The target is a cupin domain protein: MIHKNLSDIIPQLTSHGCGEKRVLMNKDDTDTDMTQVAVTQLKAGECVEEHAHNTMEEIFFVLEGQLKMTIDGHETACTENDFIHIKARTRHGLKAMSDIRLMTMGCAVKKNAEK

The starting antibody Fv, numbered sequentially along its heavy (H:) and light (L:) chains: VH: EVQLQESGPSLVKPSQTLSLTCSVTGDLDEDFYLSWIRKFPGNKLEYMGYITYDGGAEYHPSLKSRISITRDTSKNQYYLQLNSVTTEDTATYYCASFAKMVWGAGTTVTVSS VL: DIVLTQSPATLSVTPGDSVSLSCRASQSISSYLHWYQQKSHESPRLLIKYASTLESGIPSRFSGSGSGTDFTLSINSVETEDFGMYFCQQSSNFPLTFGGGTKLEIK

Backbone model:
């Protein structure tokens, strides 16, 4: 069983380098195909460049603030309490329109697909 | 306990393509993105770009027209190609993972006639 | 690109001295500023992340402060192993950028 308070978690560098991330759970903490559960923070005006994951789906839940998501080139305004599911191989990025906090979750695609 | 080691030529002629390999050992996960950074004479560091765990790559805008970062998952190797080099590309090249806070030892490449 | 300007370029001190190194950003980067140490023939080593958070395993004589555009790395009672290059690096905006470095050398 994992029980953590976000305020006790030391922020980590993100893989792509921008913003900050507090990791609640990694893939080694679970027997499922979940890869990570984390909370990401960005300041107004900051962004995560468009990227895609070939073997992982992502879920975002907006905890605070407003952002603009770009999904396969289409922009969508998102706000607090919005849920966003991104399938594998879907290009996506975001821009913080205010200070934001997001819950982020990853789940590996189970299929035995070739890369 | 991820370890990184760069390899490749120490001398490349102007206008040629610089090709480097980063060999990776240890267990990798979704947090493993492989970045390339170079240090010029005079100690200036430049971030070049990264490749994701899933194989997508993103590049510094000033290099985008001549850089390629790729990988071979069967060999656990990552590659940097920099086309049309000039003497200004002389540097020590590092591969690194920011999520794992690990850097390779670096490899020095001189671009000279 | 966000420019990071480090000063001084060289700082000559005697072991036991306390020192401060400066990093200034060309625009606000909030607290997304990290400090690295690099000794000769070694790769960079993270000391401080997010302006003030000490990385695990780094001696407590290292500390960081600042936000926005002005940042400081402080070393209380410099030890002989502390001599080398120090770089700041921002993670507010892609591309990631580094400062020009400060060389800490023995007087």
């Amino acid at each position: 069983m994992i029980h953590k308070n976000l305020s006790d978690i030391i922020p980590q560098l993100t893989s792509h380098g921008c913003g900050e991330k507090r990791v609640l759970m990694n893939k080694d903490d679970t027997d499922t195909d979940m890869t990570q559960v984390a909370v990401t923070q960005l300041k107004a005006g900051e962004c995560v460049e468009e990227h895609a994951h070939n073997t992982m789906e992502e879920i975002f839940f907006v905890l605070e603030g407003q952002l603009k998501m770009t999904i396969d080139g289409h922009e969508t305004a998102c706000t607090e309490n919005d849920f966003i599911h991104i399938k594998a191989r879907t290009r996506h990025g975001l821009k913080a329109m205010s200070d934001i906090r997001l819950m982020t979750m990853g789940c590996a695609v189970k299929k035995n697909a070739e890369k | 306990e991820v370890q990184l080691q760069e390899s490749g030529p120490s001398l490349v002629k102007p206008s040629q393509t610089l090709s480097l390999t980063c060999s990776v050992t240890g267990d990798l996960d979704e947090d493993f993105y492989l970045s390339w950074i170079r240090k010029f004479p005079g100690n200036k560091l430049e971030y070049m770009g990264y490749i994701t765990y899933d194989g997508g790559a993103e590049y510094h805008p000033s290099l985008k027209s001549r850089i390629s970062i790729t990988r071979d998952t069967s060999k656990n190797q990552y590659y940097l190609q920099l086309n049309s080099v000039t003497t200004e590309d002389t540097a020590t090249y590092y591969c690194a993972s920011f999520a794992k806070m690990v850097w390779g030892a670096g490899t020095t490449v001189t671009v000279s006639s | 690109d966000i420019v990071l300007t480090q000063s001084p370029a060289t700082l000559s001190v005697t072991p036991g001295d306390s020192v401060s190194l400066s990093c200034r950003a060309s625009q606000s980067i909030s607290s997304y500023l990290h400090w690295y140490q690099q000794k000769s023939h070694e790769s960079p080593r993270l000391l401080i992340k997010y302006a003030s958070t000490l990385e695990s395993g780094i001696p407590s004589r290292f500390s960081g402060s600042g936000s926005g555009t002005d940042f400081t790395l402080s070393i209380n009672s410099v030890e002989t192993e502390d001599f080398g290059m120090y770089f700041c690096q921002q993670s507010s905006n892609f591309p990631l950028t580094f400062g020009g470095g400060t060389k800490l050398e023995i007087k």

Every structure and outcome here reflects a model's prediction, not a measurement at the bench.

Q: What does H:Asp54Thr do in CDR-H2?

A: Computed binding holds steady, so the starting design stays. The aspartate has no consistent partner, while threonine rests against the target's Ala52, apparently too small a gain to matter.

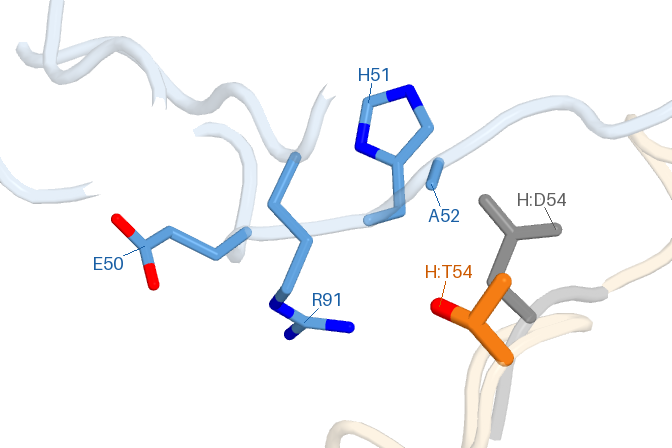
H:Asp54Thr near target His51 and Ala52, with the old binder overlaid on the new pose (old side chain gray, new orange, target blue). Only one of the repeated predictions is pictured each time, with dashes for its possible hydrogen bonds; a bond that most other predictions lack is treated as absent in the text.

Q: How does L:Tyr50Ser fare in CDR-L2?

A: It is expected to be a far weaker binder and is dropped. Tyrosine lies across target Pro11, Gln12, Leu13 and Glu20 and hydrogen-bonds to nearby backbone. With serine, the model cannot place the antibody reliably, probably because so small a residue leaves that surface uncovered.

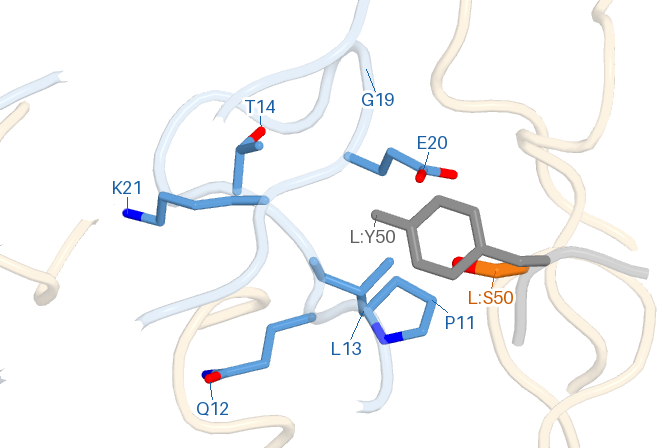
L:Tyr50Ser overlaid on the earlier pose, beside target Pro11, Gln12, Leu13 and Glu20.

Q: What about L:Ser91Gly in CDR-L3?

A: Computed binding goes up, making this the best design so far. Both residues form the same backbone hydrogen bond with target Gly19. The gains appear elsewhere, as L:Lys49 meets target Leu13 and L:Asn93 meets target Glu46. Glycine's flexibility and lack of a side chain may let the light chain settle closer.

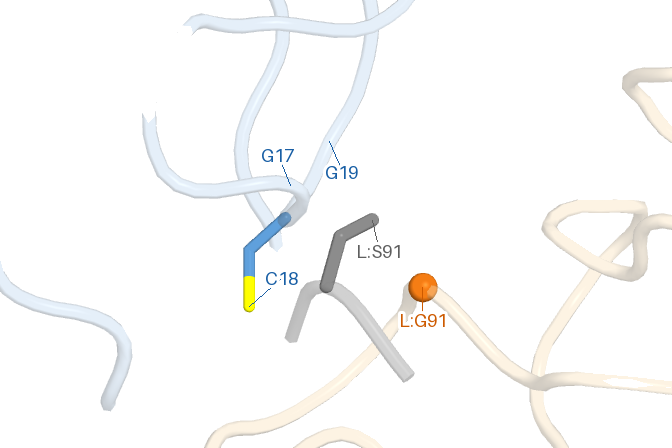
L:Ser91Gly beside target Gly17, Cys18 and Gly19.

Q: What happens with L:Ser30Lys and L:His34Phe in CDR-L1, plus L:Ser92Ile in CDR-L3?

A: By the model, this is much less likely to bind than the best design so far, and no convincing complex emerges. Beforehand, L:Ser30 hydrogen-bonds to target Lys43, L:His34 touches Leu13, and L:Ser92 only grazes the surface. Two facing lysines could repel, but no single change can be blamed.

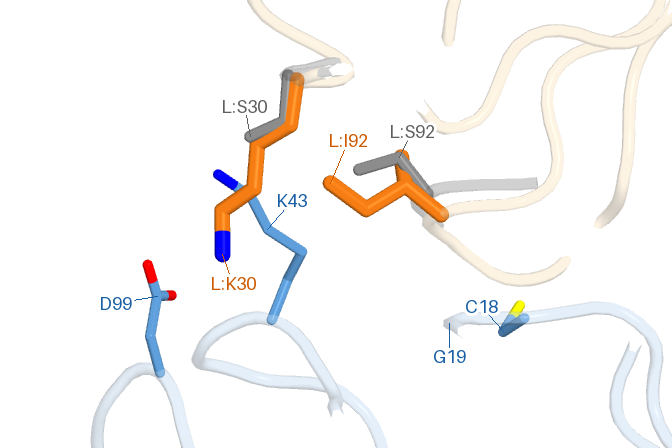
L:Ser92Ile and L:Ser30Lys overlaid on the earlier pose, near target Cys18 and Lys43.

Q: And H:Glu30Gly and H:Tyr33Leu in CDR-H1, together with L:Ser92Val?

A: Computed binding falls steeply, and the antibody's placement becomes uncertain. In the best design so far, H:Glu30 hydrogen-bonds along the target's His53 to Thr55 loop, and H:Tyr33 leans on Ser15 and His16. Shrinking both plausibly removes heavy-chain support, though the valine could contribute too.

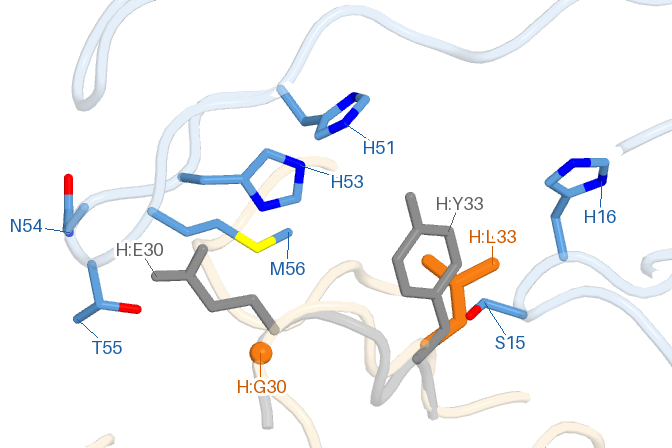
H:Glu30Gly and H:Tyr33Leu overlaid on the earlier pose, near target Ser15, His16, His53 and Thr55.

Q: What does H:Glu30Asn do alone?

A: The variant is expected to be a much weaker binder, with no dependable structure. Asparagine can form hydrogen bonds, but it is shorter and neutral, so holding target His53, Asn54 and Thr55 may take glutamate's reach, its charge, or both.

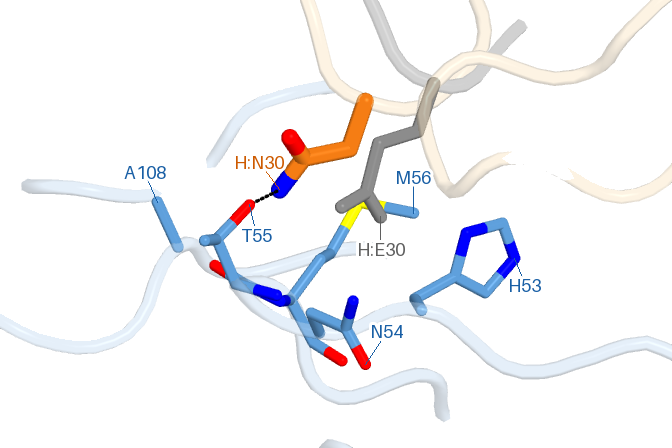
H:Glu30Asn beside target His53, Asn54 and Thr55.

Q: How do H:Lys100Gln in CDR-H3, L:Tyr50Phe in CDR-L2 and L:Phe94Lys in CDR-L3 fare together?

A: The model finds this design more likely to bind, and all three changes carry forward. L:Phe50 gives up tyrosine's hydrogen bonds but covers the same target residues, suggesting that the ring matters more than the hydroxyl. L:Lys94 keeps a backbone hydrogen bond to target Glu46, lies along His16, Cys18 and Glu46, and bonds to the backbone of Cys47.

Neither residue at H:100 has a lasting contact, and H:Glu30 loses some hold on target Thr55. A lysine beside an acidic residue is an appealing explanation, but this round does not isolate it.

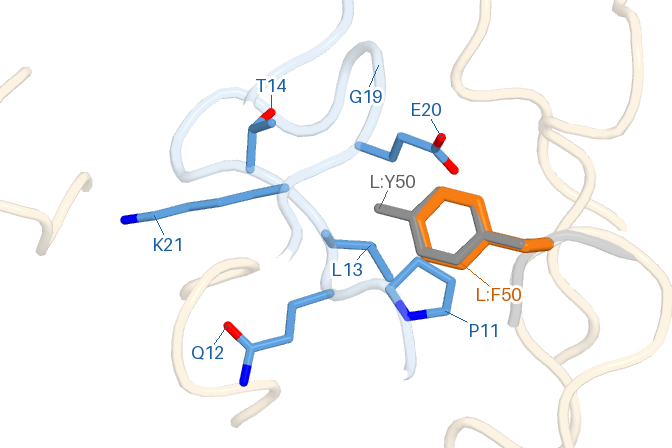
L:Tyr50Phe beside target Pro11, Gln12, Leu13 and Glu20.

Q: What follows from L:Lys49Arg in the framework, with L:Gly91Pro and L:Leu96His in CDR-L3?

A: Computed binding drops sharply, and the model settles on no clear arrangement. The original residues engage target Pro11 and Leu13, Gly19, and Gly17, respectively. Proline restricts the backbone and could distort the bond to Gly19, although the bulkier arginine or more polar histidine might also be responsible.

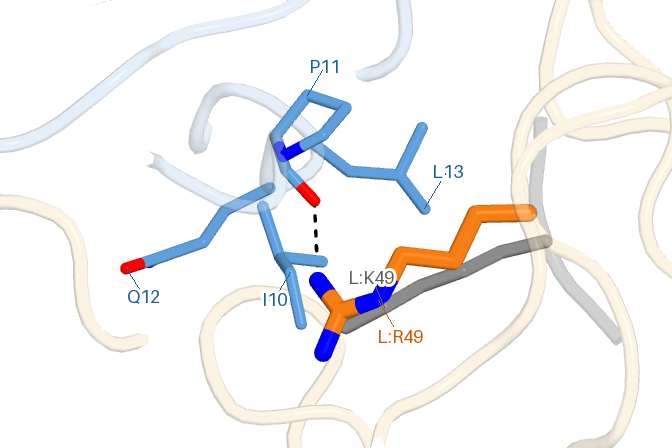
L:Lys49Arg near target Pro11, Gln12 and Leu13.

Q: What does H:Phe98Ala do in CDR-H3?

A: Predicted binding is about the same, and the change is not kept. The ring sits against target Leu13 and Gly17, whereas alanine only brushes that loop. A salt bridge appears between H:Asp31 and target Lys21, perhaps offsetting the loss.

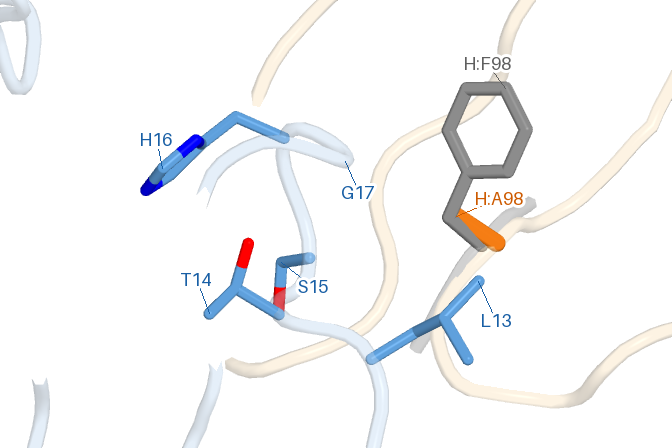
H:Phe98Ala beside the target loop from Leu13 to Gly17.

Q: How about L:Lys94Asp?

A: The model rates it far less likely to bind and gives no trustworthy complex. Lysine runs alongside target Glu46 and reaches the Cys47 backbone. Aspartate is much shorter and would bring negative charge toward Glu46, so lost contact and repulsion are both plausible causes.

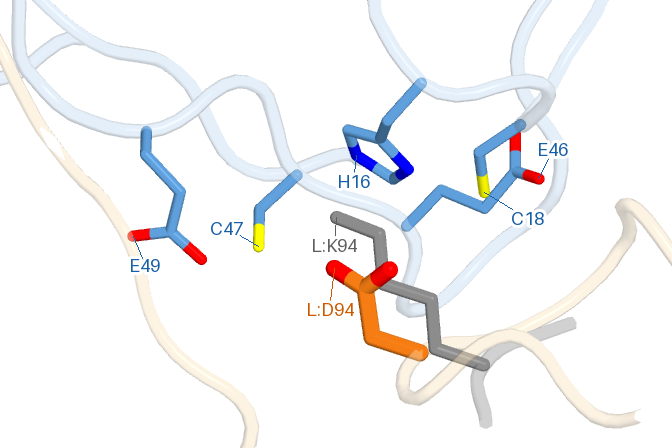
L:Lys94Asp near target His16, Cys18, Glu46 and Cys47.

Q: What comes of H:Tyr33Trp?

A: Computed binding is essentially unchanged, so tyrosine stays. Tryptophan keeps the contacts with target Ser15 and His16 and extends to Val48 and His51. There seems to be room for a larger ring, but the extra contact brings no evident benefit.

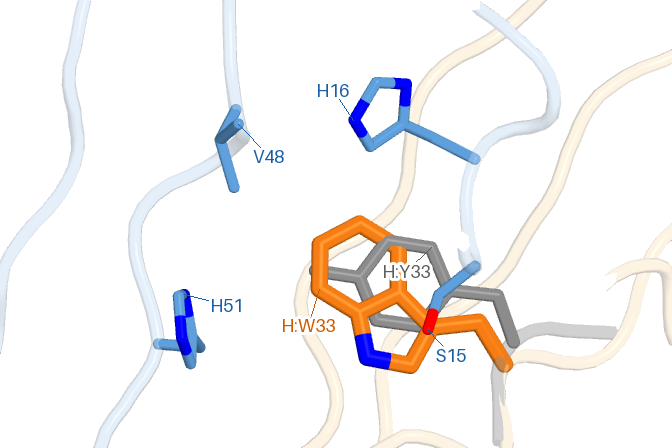
H:Tyr33Trp with target Ser15, His16, Val48 and His51.

Q: What happens when L:Ser30Asp, L:Lys49Thr and L:Gly91Ile are combined?

A: A far weaker binder is expected. L:Asp30 turns a hydrogen bond with target Lys43 into a salt bridge, and L:Ile91 touches Gly17 while keeping the Gly19 bond. However, L:Thr49 lets go of target Pro11 and Leu13.

Elsewhere, L:Tyr32 gains a bond to target Glu20 but leaves Gly19, H:Phe98 leaves Leu13, and H:Tyr50 no longer rests on Glu49. The interface may have shifted, though which change drives that is unclear.

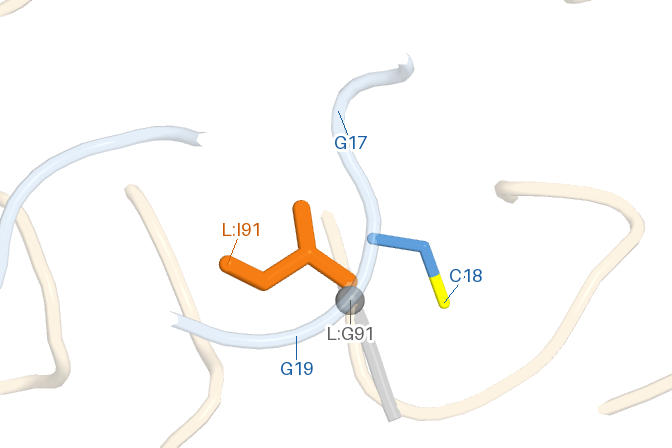
L:Gly91Ile beside target Gly17, Cys18 and Gly19.

Q: How does H:Phe98Met compare with the best design so far?

A: Computed binding goes down. Methionine only skims the target loop where phenylalanine meets Leu13 and Gly17. H:Tyr50 loses its packing against target Glu49, while H:Glu30 regains a bond to the Thr55 backbone. Since alanine gives up the same ring without penalty, the local contacts do not explain the decline.

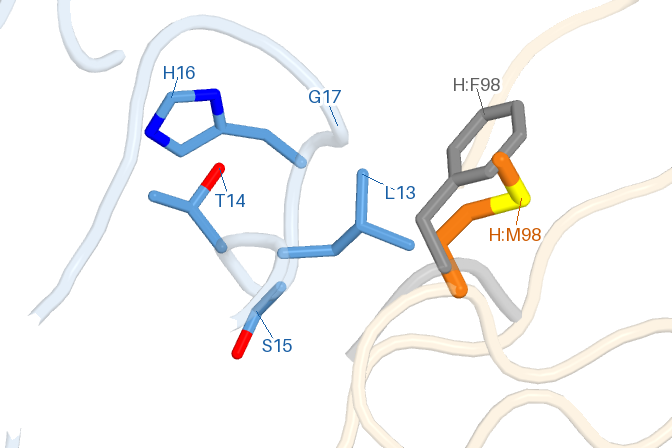
H:Phe98Met next to target residues Leu13 through Gly17.

Q: What about H:Glu58Asp in CDR-H2?

A: The design is about as likely to bind, by the model, and glutamate remains. Both acids touch target Glu49, so shortening the side chain presumably leaves the repulsion between like charges in place.

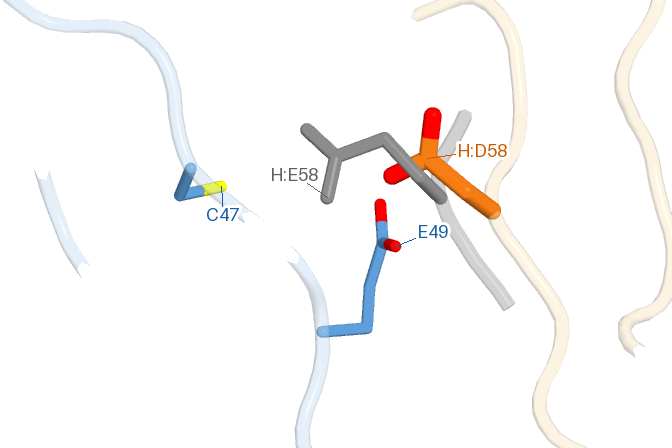
H:Glu58Asp near target Cys47 and Glu49.

Q: And H:Asp54Glu?

A: Predicted binding stays level, and the change is set aside. In the best design so far, aspartate touches target His51 and bonds to the Ala52 backbone. The longer glutamate instead lies against Ala52 and His53 and bonds to His53, while H:Tyr50 loses its packing on target Glu49. It looks like an even trade.

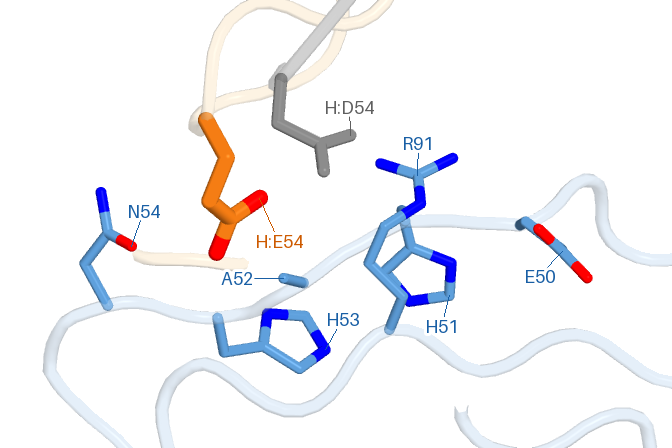
H:Asp54Glu near target His51, Ala52, His53 and Arg91.

Q: What do H:Leu28Ile, H:Glu58Tyr and H:Phe98Leu, one in each heavy CDR, do together?

A: The result is expected to be a stronger binder and becomes the best design so far. H:28 makes no stable contact before or after. H:Tyr58 scarcely reaches target Glu49 but removes the negative charge beside it, and H:Leu98 sits more lightly on the target than phenylalanine.

Elsewhere, L:Lys94 gains a salt bridge with target Glu46, and L:Asn93 and H:Glu30 bond to the backbones of Ala44 and Thr55, respectively. L:Lys49 slips off target Leu13, and L:Lys94 off His16. Relief of repulsion is a reasonable guess, but none of these changes is tested alone.

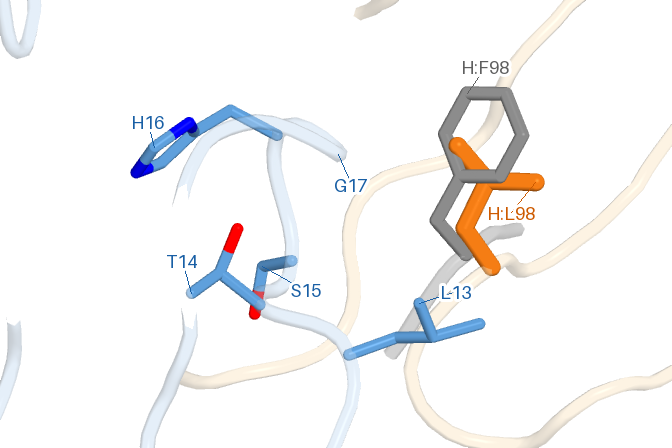
H:Phe98Leu alongside target residues Leu13 through Gly17.

Q: How do L:Phe50Tyr, L:Gly91Ser and L:Lys94Phe fare as a set?

A: Computed binding goes far down, so these changes, which restore the starting light chain, are discarded. Tyrosine recovers hydrogen bonds to the target backbone, and serine keeps the Gly19 bond. L:Phe94 touches target His16 and Cys18 but loses lysine's bonds to Glu46 and Cys47. Bonds from H:Tyr50 to target Glu49 and from L:Asn93 to Ala44 also vanish. Losing this polar network may explain the fall, though the three changes can only be judged as a group.

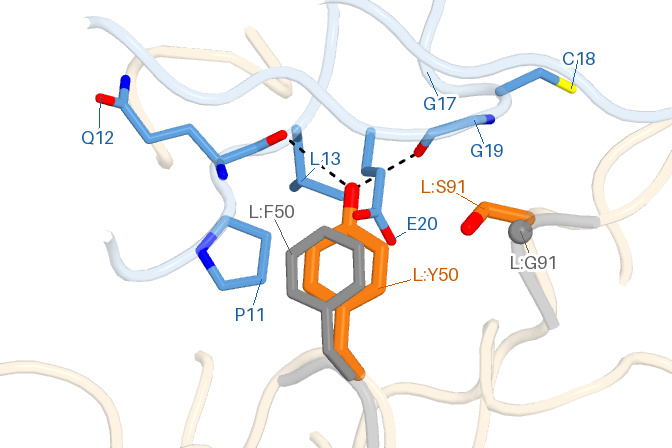
L:Phe50Tyr and L:Gly91Ser near target Pro11 to Leu13 and Gly17 to Glu20.

The overall best is the design from round 16: VH: EVQLQESGPSLVKPSQTLSLTCSVTGDIDEDFYLSWIRKFPGNKLEYMGYITYDGGAYYHPSLKSRISITRDTSKNQYYLQLNSVTTEDTATYYCASLAQMVWGAGTTVTVSS VL: DIVLTQSPATLSVTPGDSVSLSCRASQSISSYLHWYQQKSHESPRLLIKFASTLESGIPSRFSGSGSGTDFTLSINSVETEDFGMYFCQQGSNKPLTFGGGTKLEIK

It carries H:Leu28Ile, H:Glu58Tyr, H:Phe98Leu, H:Lys100Gln, L:Tyr50Phe, L:Ser91Gly and L:Phe94Lys. It is expected to be a far stronger binder than the start, with moderate confidence in its predicted interface.

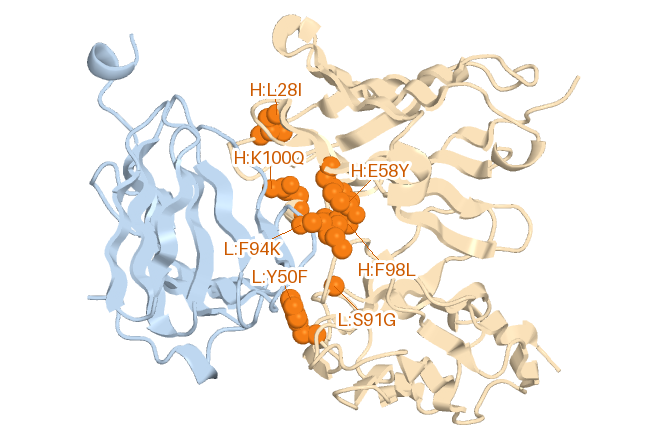
The whole final complex, with the target pale blue, the binder pale orange and side chains that differ from the start as orange spheres.

The predictions favor a binder that cradles the target's Pro11 to Lys21 stretch. That means an aromatic ring at L:50 and glycine at L:91, the only change that helps when tried alone, supported by L:Tyr32, L:His34, L:Leu96, H:Asp31, H:Tyr50 and an aromatic residue at H:33.

Around that core, they favor complementary polar partners: glutamate at H:30 for target His53 and Thr55, lysine at L:94 for target Glu46, and possibly a neutral residue at H:58 beside target Glu49. H:54 tolerates both substitutions tried, and H:98 can do without its ring, although methionine fares worse.

The clearest things to avoid are serine at L:50, asparagine at H:30 and aspartate at L:94. Proline and isoleucine at L:91 are also suspect, though each appears only alongside other changes.